# Nanobody swaps against a MarR-family regulator

The target was a MarR-family DNA-binding transcriptional regulator from Actinomycetes, possibly just one domain: MNTLEPTAAERAEPRWLTPKERQLWLALVEFTNGLPRAIDRQLSQDSDVSGVEYSVLAAVSEASPEGVRSSDLAAQLQWERSRVSHLLRRMEARGFIGRCAASADGRGQEISLTEDGWATIRGAAPGHVEMVRETIFDPISVDQQDQLLSAIGSIREAFNERGLW

The starting nanobody was: QVQLQESGGGLVQAGGSLRLSCAASAADFRRYFMGWYRQAPGKERAAAAAAYDDDYTWAADSVKGRFTISRDNAKNTVYLQMNSLKPEDTAVYYCAAAYHPLSPIKYWGQGTQVTVSS

Predicted structure:
């Protein structure tokens, strides 16, 4: 049934995953797709903020008191600038963040938390931490935590070497 | 800028008590998640107790019921009351500050030695 002889490059088969590697790969895909949704669900139920809003509040608070430029925030969150800009506008309308007109050149206005923004992250953080404790850390042993940290580190390094991360 | 200075460490017999203090130089001390970490000989630094404010405190299982964290926002000070001390509590104790419980620790103190003799 095969009608064409492939070139030398086309004849090389990929190094297929073993059954265990495939199982792990599928678990990773499910986890990475599901985790943001679970976080968003917990935060929305407990604190009336979305997962992405919480991520911004946390990142901006960590840049206090200087604040953070929107372009730097986009890089930190690994999001496109237009997505970050849209979210920040909505969060400003909700009263969580403020912008300072930058110095003479005005580029990348500094973003800081308002008092309501601080109150929001402070109110949301305890329940969020408890969810992380109960769902991620309580179910696994210290040895599993060490192994997972090591494995994630090795994988991140491989992505960095490929220029993909 | 936040600077943290611990005091109150020392040598104590098993069963005894110590109170550690951490004075913080901070403009807005109330916003910080404050904690006490400890590093025993040959071990990694680990959280012992933490306070987000007076209403939200935590202590590790190994010290729960024996250690109590508290804070005095008027004095920019966090305390660790350590009761019923055991030799395995021997460690360098560090004051730590972050903006949130899941953020990296932003500021560390210099540490104070606690030694519990058997």
């Amino acid at each position: 049934m095969n009608t064409l002889e492939p070139t030398a490059a086309e004849r090389a088969e990929p190094r297929w995953l073993t059954p265990k590697e495939r199982q792990l790969w599928l678990a990773l895909v499910e986890f990475t797709n599901g985790l943001p949704r679970a976080i968003d669900r917990q935060l929305s139920q407990d604190s009336d903020v979305s997962g992405v809003e919480y991520s911004v509040l946390a990142a901006v608070s960590e840049a206090s008191p200087e604040g953070v430029r929107s372009s730097d925030l986009a890089a930190q969150l690994q999001w496109e600038r237009s997505r970050v800009s849209h979210l920040l506008r909505r969060m400003e309308a909700r009263g969580f963040i403020g912008r300072c007109a930058a110095s003479a050149d005005g580029r990348g206005q500094e973003i800081s938390l308002t008092e309501d923004g601080w109150a929001t992250i402070r109110g949301a953080a305890p329940g969020h931490v408890e969810m992380v404790r109960e769902t991620i850390f309580d179910p696994i042993s210290v040895d599993q935590q060490d192994q997972l940290l090591s494995a994630i580190g090795s994988i991140r390094e491989a992505f960095n070497e490929r220029g993909l991360w | 800028q936040v600077q943290l200075q611990e005091s109150g460490g020392g040598l104590v017999q098993a069963g005894g008590s110590l109170r550690l203090s951490c004075a913080a130089s901070a403009a807005d001390f109330r916003r910080y998640f404050m904690g006490w970490y400890r590093q025993a000989p040959g071990k990694e630094r680990a959280a012992a107790a933490a306070a987000y404010d007076d209403d939200y405190t935590w202590a590790a299982d190994s010290v729960k019921g024996r250690f109590t964290i508290s804070r005095d926002n008027a004095k920019n000070t966090v305390y660790l009351q350590m009761n019923s001390l055991k030799p395995e509590d021997t460690a360098v104790y560090y004051c730590a500050a972050a903006y949130h419980p899941l953020s990296p620790i932003k500021y560390w103190g210099q540490g104070t030695q606690v030694t519990v003799s058997s």

The site was mostly helical. Binder CDR1 lay against target E115, W118 and R122, and CDR2 against R122, A125 and P126. CDR3 stretched from target S61, E62 and the loop residue S64 across W118 and I121 to V129. Positions run sequentially along each chain, rather than by an antibody numbering scheme.

All structures and binding effects here were computed, not measured. Each candidate was built from the running best and compared with it.

## R to K at position 30, Y to W at position 52

These CDR1 and CDR2 swaps left predicted binding about the same. Binder K30 kept the backbone hydrogen bond to target R122. W52 also hydrogen-bonded and packed there, but lacked the tyrosine's contacts with target A125 and P126. The starting design remained the running best.

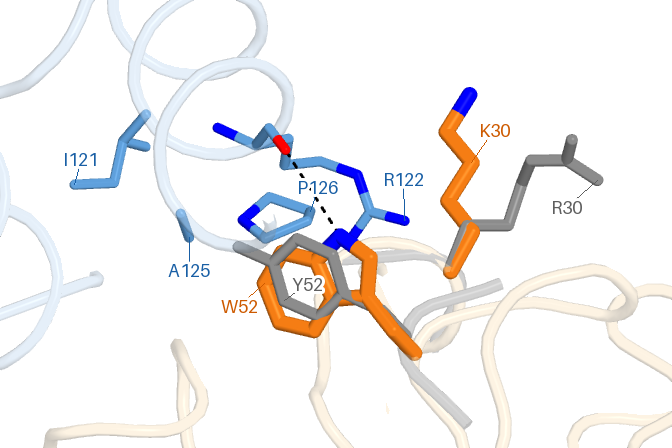
The swaps at 30 and 52 near target R122 and A125, with old side chains gray, new ones orange and target residues blue. The close-ups each come from a single predicted structure, whose polar contacts are dashed; a bond that most other predictions lack is treated as absent in the text.

## R to Y at position 31, Y to R at position 99, H to Y at position 100

This candidate underperformed in silico and could not be placed reliably. Binder R31 had formed a salt bridge with target E115, Y99 had covered S61, S64 and W118, and H100 had touched I121. Without a dependable structure, the cause stayed unclear.

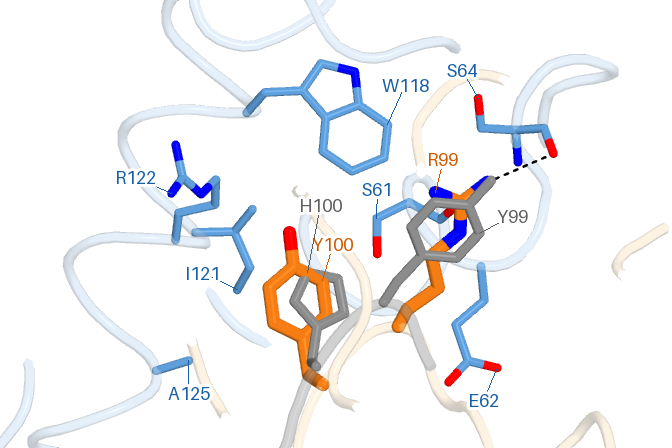
The swaps at binder 99 and 100 near target S61, W118 and I121.

## R to H at position 31, Y to L at position 32, Y to W at position 52

Together these swaps were predicted to bind far better, giving a new running best. Binder H31 replaced the E115 salt bridge with hydrogen bonds to target E115 and W118, and still packed on W118. L32 made no lasting contact, where tyrosine had only grazed target R122.

W52 gave up its hydrogen bond and P126 contact, and lay against target I121, R122 and A125. A broad indole plausibly suits those aliphatic surfaces, but the same swap had appeared in a neutral candidate, so it cannot take sole credit.

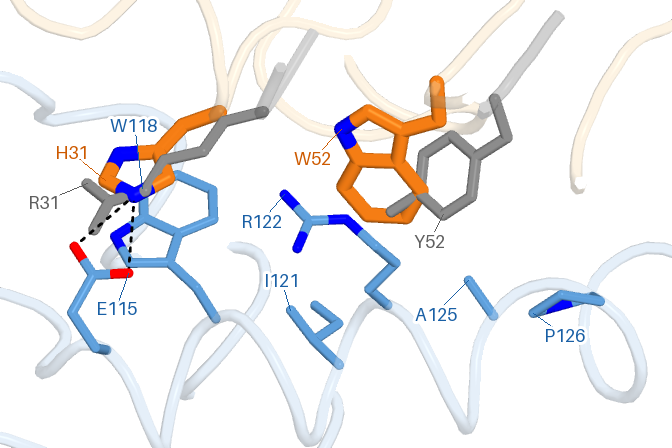
The swaps at binder 31 and 52 near target E115, W118, I121 and R122.

## Y to Q at position 99, S to N at position 103

A much weaker binder was expected from this CDR3 pair, and no trustworthy pose emerged. The amides replaced the ring that had rested on target W118 and the small hydroxyl that had hydrogen-bonded to target E62. Either change could have mattered.

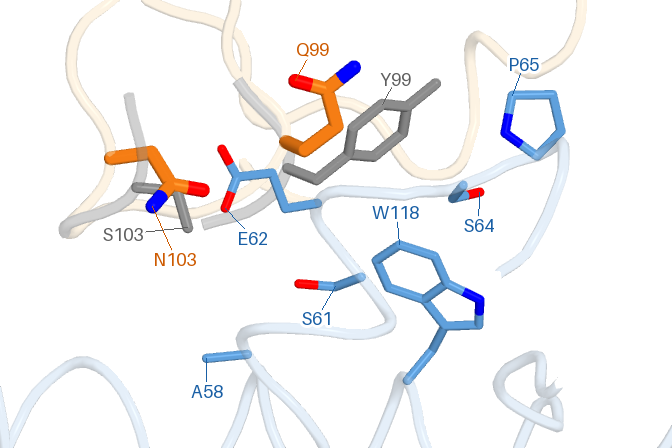
The swaps at binder 99 and 103 near target E62, S64 and W118.

## Y to H at position 99, S to N at position 103

With histidine at 99, the candidate was predicted to bind worse. Binder H99 hydrogen-bonded to the target S61 backbone and packed nearby, but missed W118. N103 kept the hydrogen bond to target E62 without serine's packing. A new salt bridge from binder K106 to E62 apparently did not compensate.

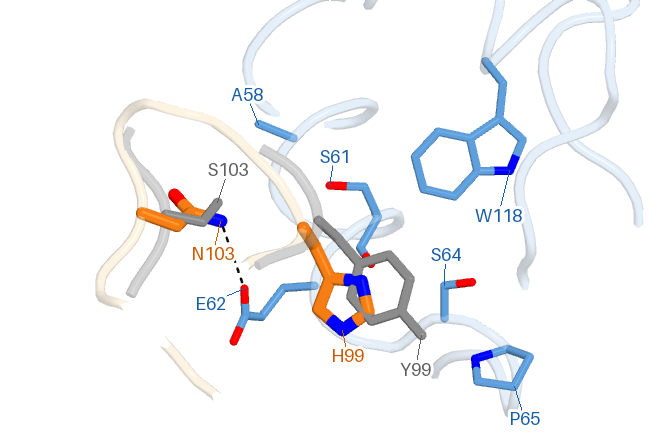
Binder H99 and N103, replacing Y and S, near target S61, E62 and W118.

## Y to R at position 99, H to Y at position 100

These neighboring swaps were predicted to impair binding. Binder Y100 reproduced what H100 did in the running best, hydrogen-bonding to target Y54 and packing on Y54, A58 and I121. R99 contacted target E62 and S64 but left S61 and W118, making it the likelier culprit. Packing on target P126 and V129 also thinned.

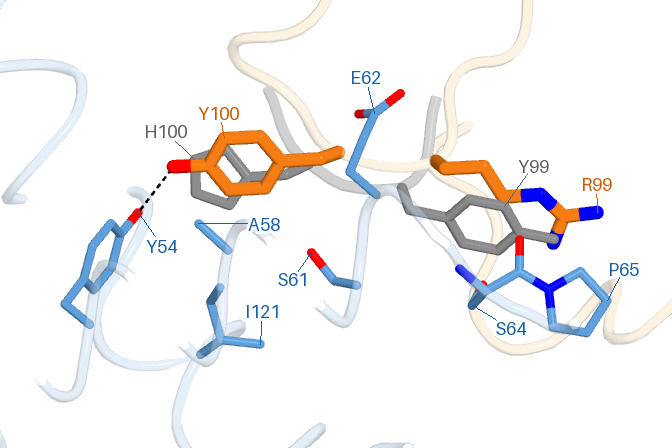
The swaps at binder 99 and 100 near target Y54, E62 and I121.

## R to K at position 30, D to Y at position 53

This pair outperformed the running best in silico and replaced it. Both old residues had only brushed target R122. Now binder K30 formed a salt bridge with target E115, and Y53 packed on R122, whose flat guanidinium and long stem suit an aromatic neighbor. Binder D55 also gained a salt bridge to R122, and Y99 reached target E62. The gain may have been shared among these contacts.

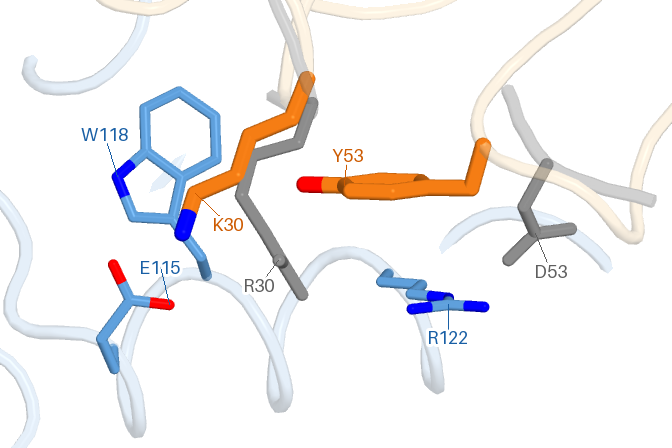
The swaps at binder 30 and 53 near target E115, W118 and R122.

## P to V at position 101, S to Y at position 103

The prediction here was for far worse binding. Binder V101, like proline, hardly met target V129. Y103 packed on target A58, A59 and E62 but lost serine's hydrogen bond. Across the interface, binder W52 and D55 let go of target R122, suggesting that extra bulk or an altered CDR3 shape had shifted the nanobody.

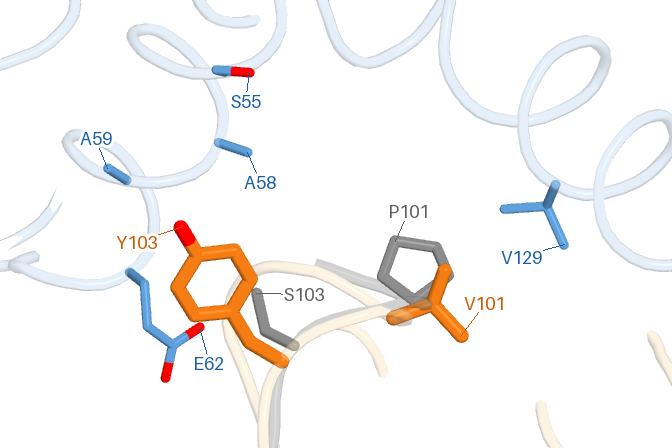
The swaps at binder 101 and 103 near target A58, E62 and V129.

## H to M at position 31, Y to K at position 99, L to D at position 102

This combination underperformed badly in silico, with no credible placement. It removed the binder H31 and Y99 rings from target W118 and put a charge where L102 had met target V129. Burying aspartate against valine would be costly, though that swap was not isolated.

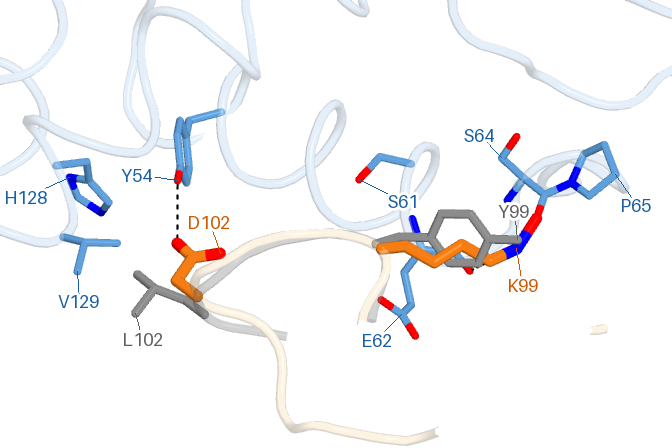
The swaps at binder 99 and 102 near target S61, E62 and V129.

## Y to V at position 53, H to F at position 100

Binding was predicted to be much worse, and the pose was uncertain. Valine offers less surface than binder Y53 had laid on target R122, while phenylalanine cannot make the side-chain hydrogen bond that H100 had made to target Y54. Both were plausible costs.

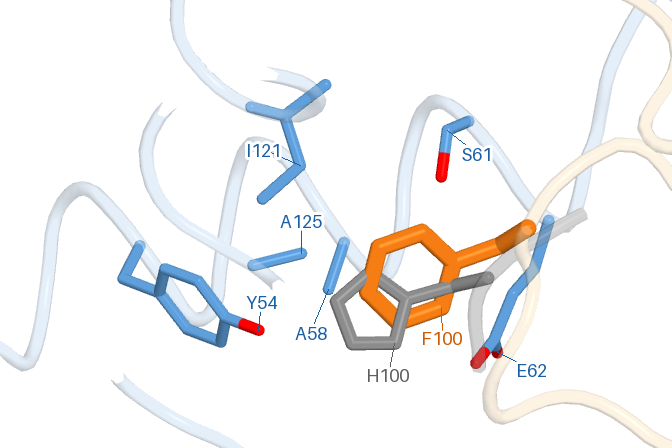
The H to F swap at binder 100 near target Y54, A58 and I121.

## Y to E at position 53, D to E at position 55

The CDR2 glutamates were expected to make a weaker binder. E53 packed on target R122 and formed a salt bridge with it, but E55 lost the one aspartate had made. The charge pairing had merely moved, perhaps too little return for giving up the ring. Binder Y99 also lost contact with target E62.

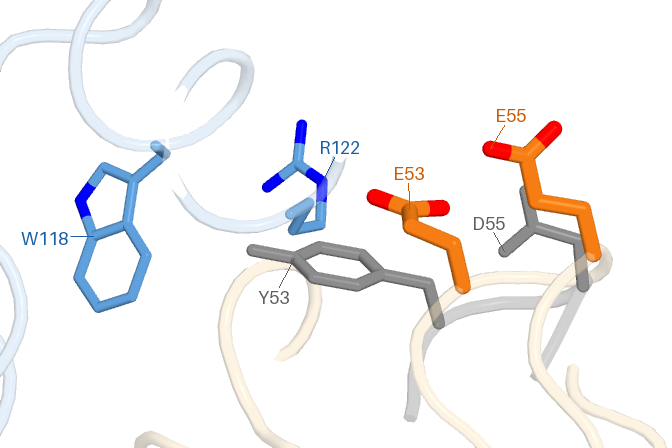
The swaps at binder 53 and 55 near target W118 and R122.

## Y to T at position 99, L to M at position 102

These swaps were predicted to impair binding severely. Binder M102 kept target V129 and extended to V132, but the short T99 held only target S61 and E62, losing S64 and W118. Binder H100 also stopped packing on target Y54. These losses probably outweighed methionine's added reach.

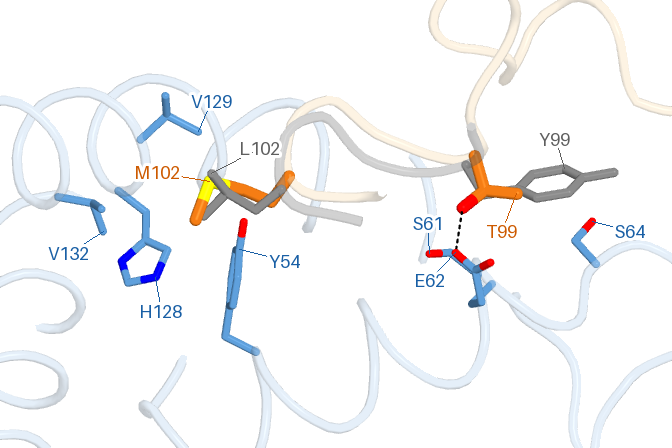
The swaps at binder 99 and 102 near target S61, V129 and V132.

## Y to P at position 99, K to L at position 106

In silico, this candidate underperformed by a wide margin. Binder P99 also fell short of target S64 and W118, and L106 traded lysine's hydrogen bond to the target E62 backbone for packing. Binder H100 and S103 lost their hydrogen bonds as well, suggesting a wider disturbance of CDR3.

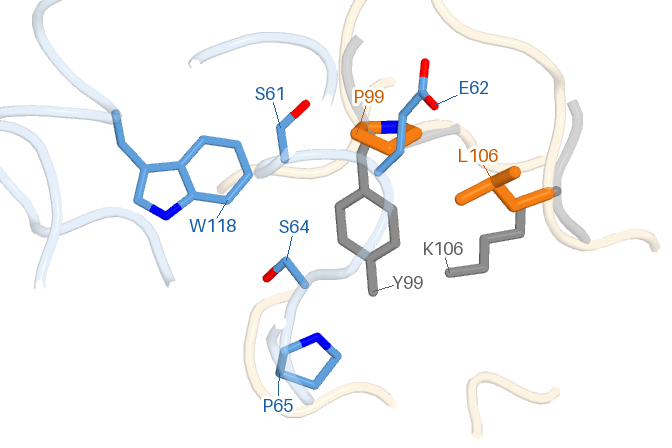
The swaps at binder 99 and 106 near target E62, S64 and W118.

## H to R at position 31, D to G at position 55, Y to K at position 99

A far weaker binder was predicted, without a reliable complex to inspect. Flexible cations replaced the rings that had met target W118, and glycine removed the carboxylate paired with target R122. Their separate effects could not be resolved.

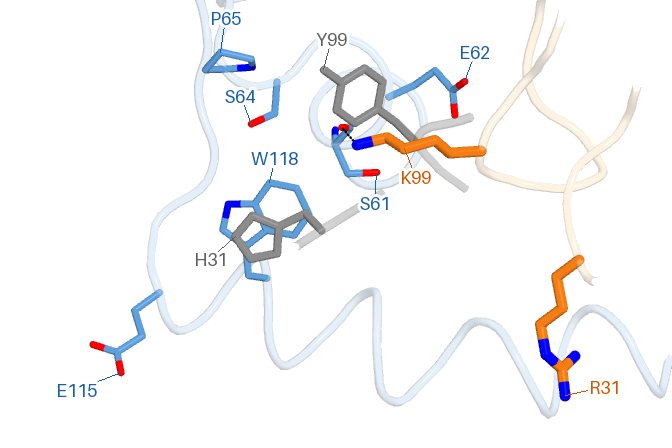
The swaps at binder 31 and 99 near target E62, E115 and W118.

## F to L at position 33, Y to L at position 56

The leucines were predicted to improve binding, and this candidate became the running best. Binder Y56 no longer had a stable contact, whereas L56 packed on target R122 and P126, plausibly a good fit for a compact hydrophobic group. Position 33 made no persistent contact before or after, though an indirect contribution remained possible.

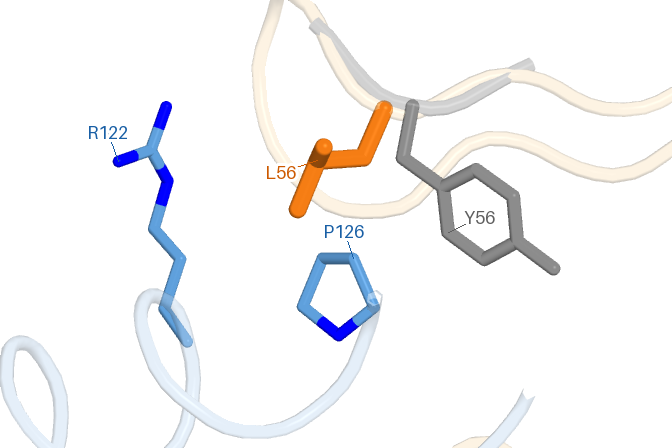
The Y to L swap at binder 56 near target R122 and P126.

## Y to H at position 53, Y to V at position 99, S to A at position 103

This candidate was expected to be a much weaker binder. H53 still packed on target R122, but binder D55 lost its salt bridge there. V99 missed target S64 and W118, A103 lacked a hydroxyl for target E62, and H100 left target Y54. The smaller side chains seemed to loosen the surrounding interface too.

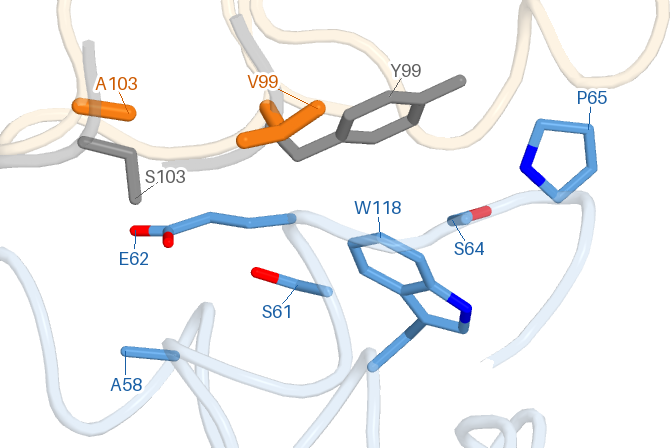
The swaps at binder 99 and 103 near target S61, E62 and W118.

## L to Q at position 56, Y to I at position 99

These swaps were predicted to bind far worse and yielded no convincing pose. Glutamine put a polar amide where binder L56 had packed on target R122 and P126, while isoleucine may have lacked the reach of Y99 toward target W118.

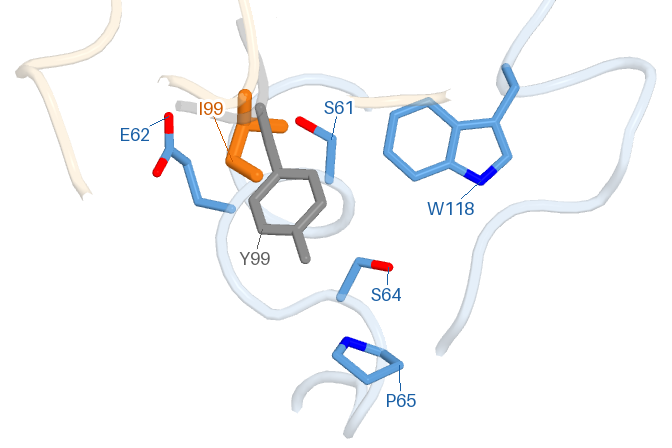
The Y to I swap at binder 99 near target S61, S64 and W118.

## What the predictions favor

The overall best carried K30, H31, L32, L33, W52, Y53 and L56, with CDR3 unchanged. It had a confidently modelled interface and was predicted to bind far better than the start.

Its sequence was: QVQLQESGGGLVQAGGSLRLSCAASAADFKHLLMGWYRQAPGKERAAAAAAWYDDLTWAADSVKGRFTISRDNAKNTVYLQMNSLKPEDTAVYYCAAAYHPLSPIKYWGQGTQVTVSS

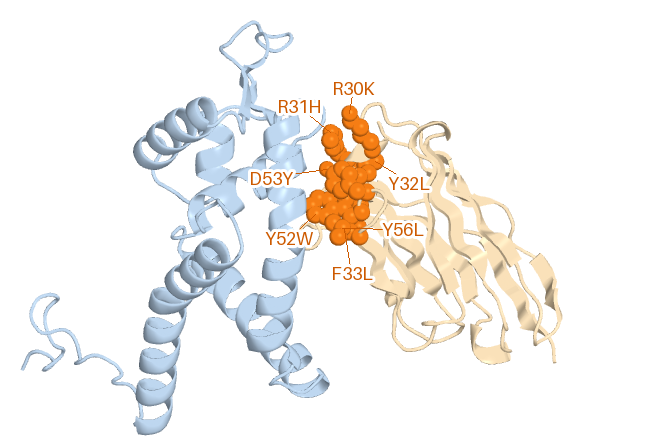
The whole complex, with the target pale blue, the binder pale orange and side chains differing from the start as orange spheres.

In CDR1, the predictions favored a cation at 30 for target E115, and a polar ring at 31 that hydrogen-bonded to E115 and packed on W118. In CDR2, they favored surrounding target R122 with aromatic W52 and Y53, acidic D55 and aliphatic L56, which also covered I121, A125 and P126. These swaps came in groups, so individual contributions remained inferences.

In CDR3, they favored keeping Y99 across target S61, E62, S64 and W118. Every candidate that replaced it underperformed in silico, though always with other swaps present, and no replacement with a reliable pose reached W118. They also favored a hydrogen-bonding ring at 100 for target Y54, nonpolar P101 and L102 against V129, and S103 and K106 hydrogen-bonding around E62. The changes to avoid, on these predictions, were losing the ring at 99, adding bulk at 103, putting polar groups at 56 or 102, and giving up the D55 salt bridge.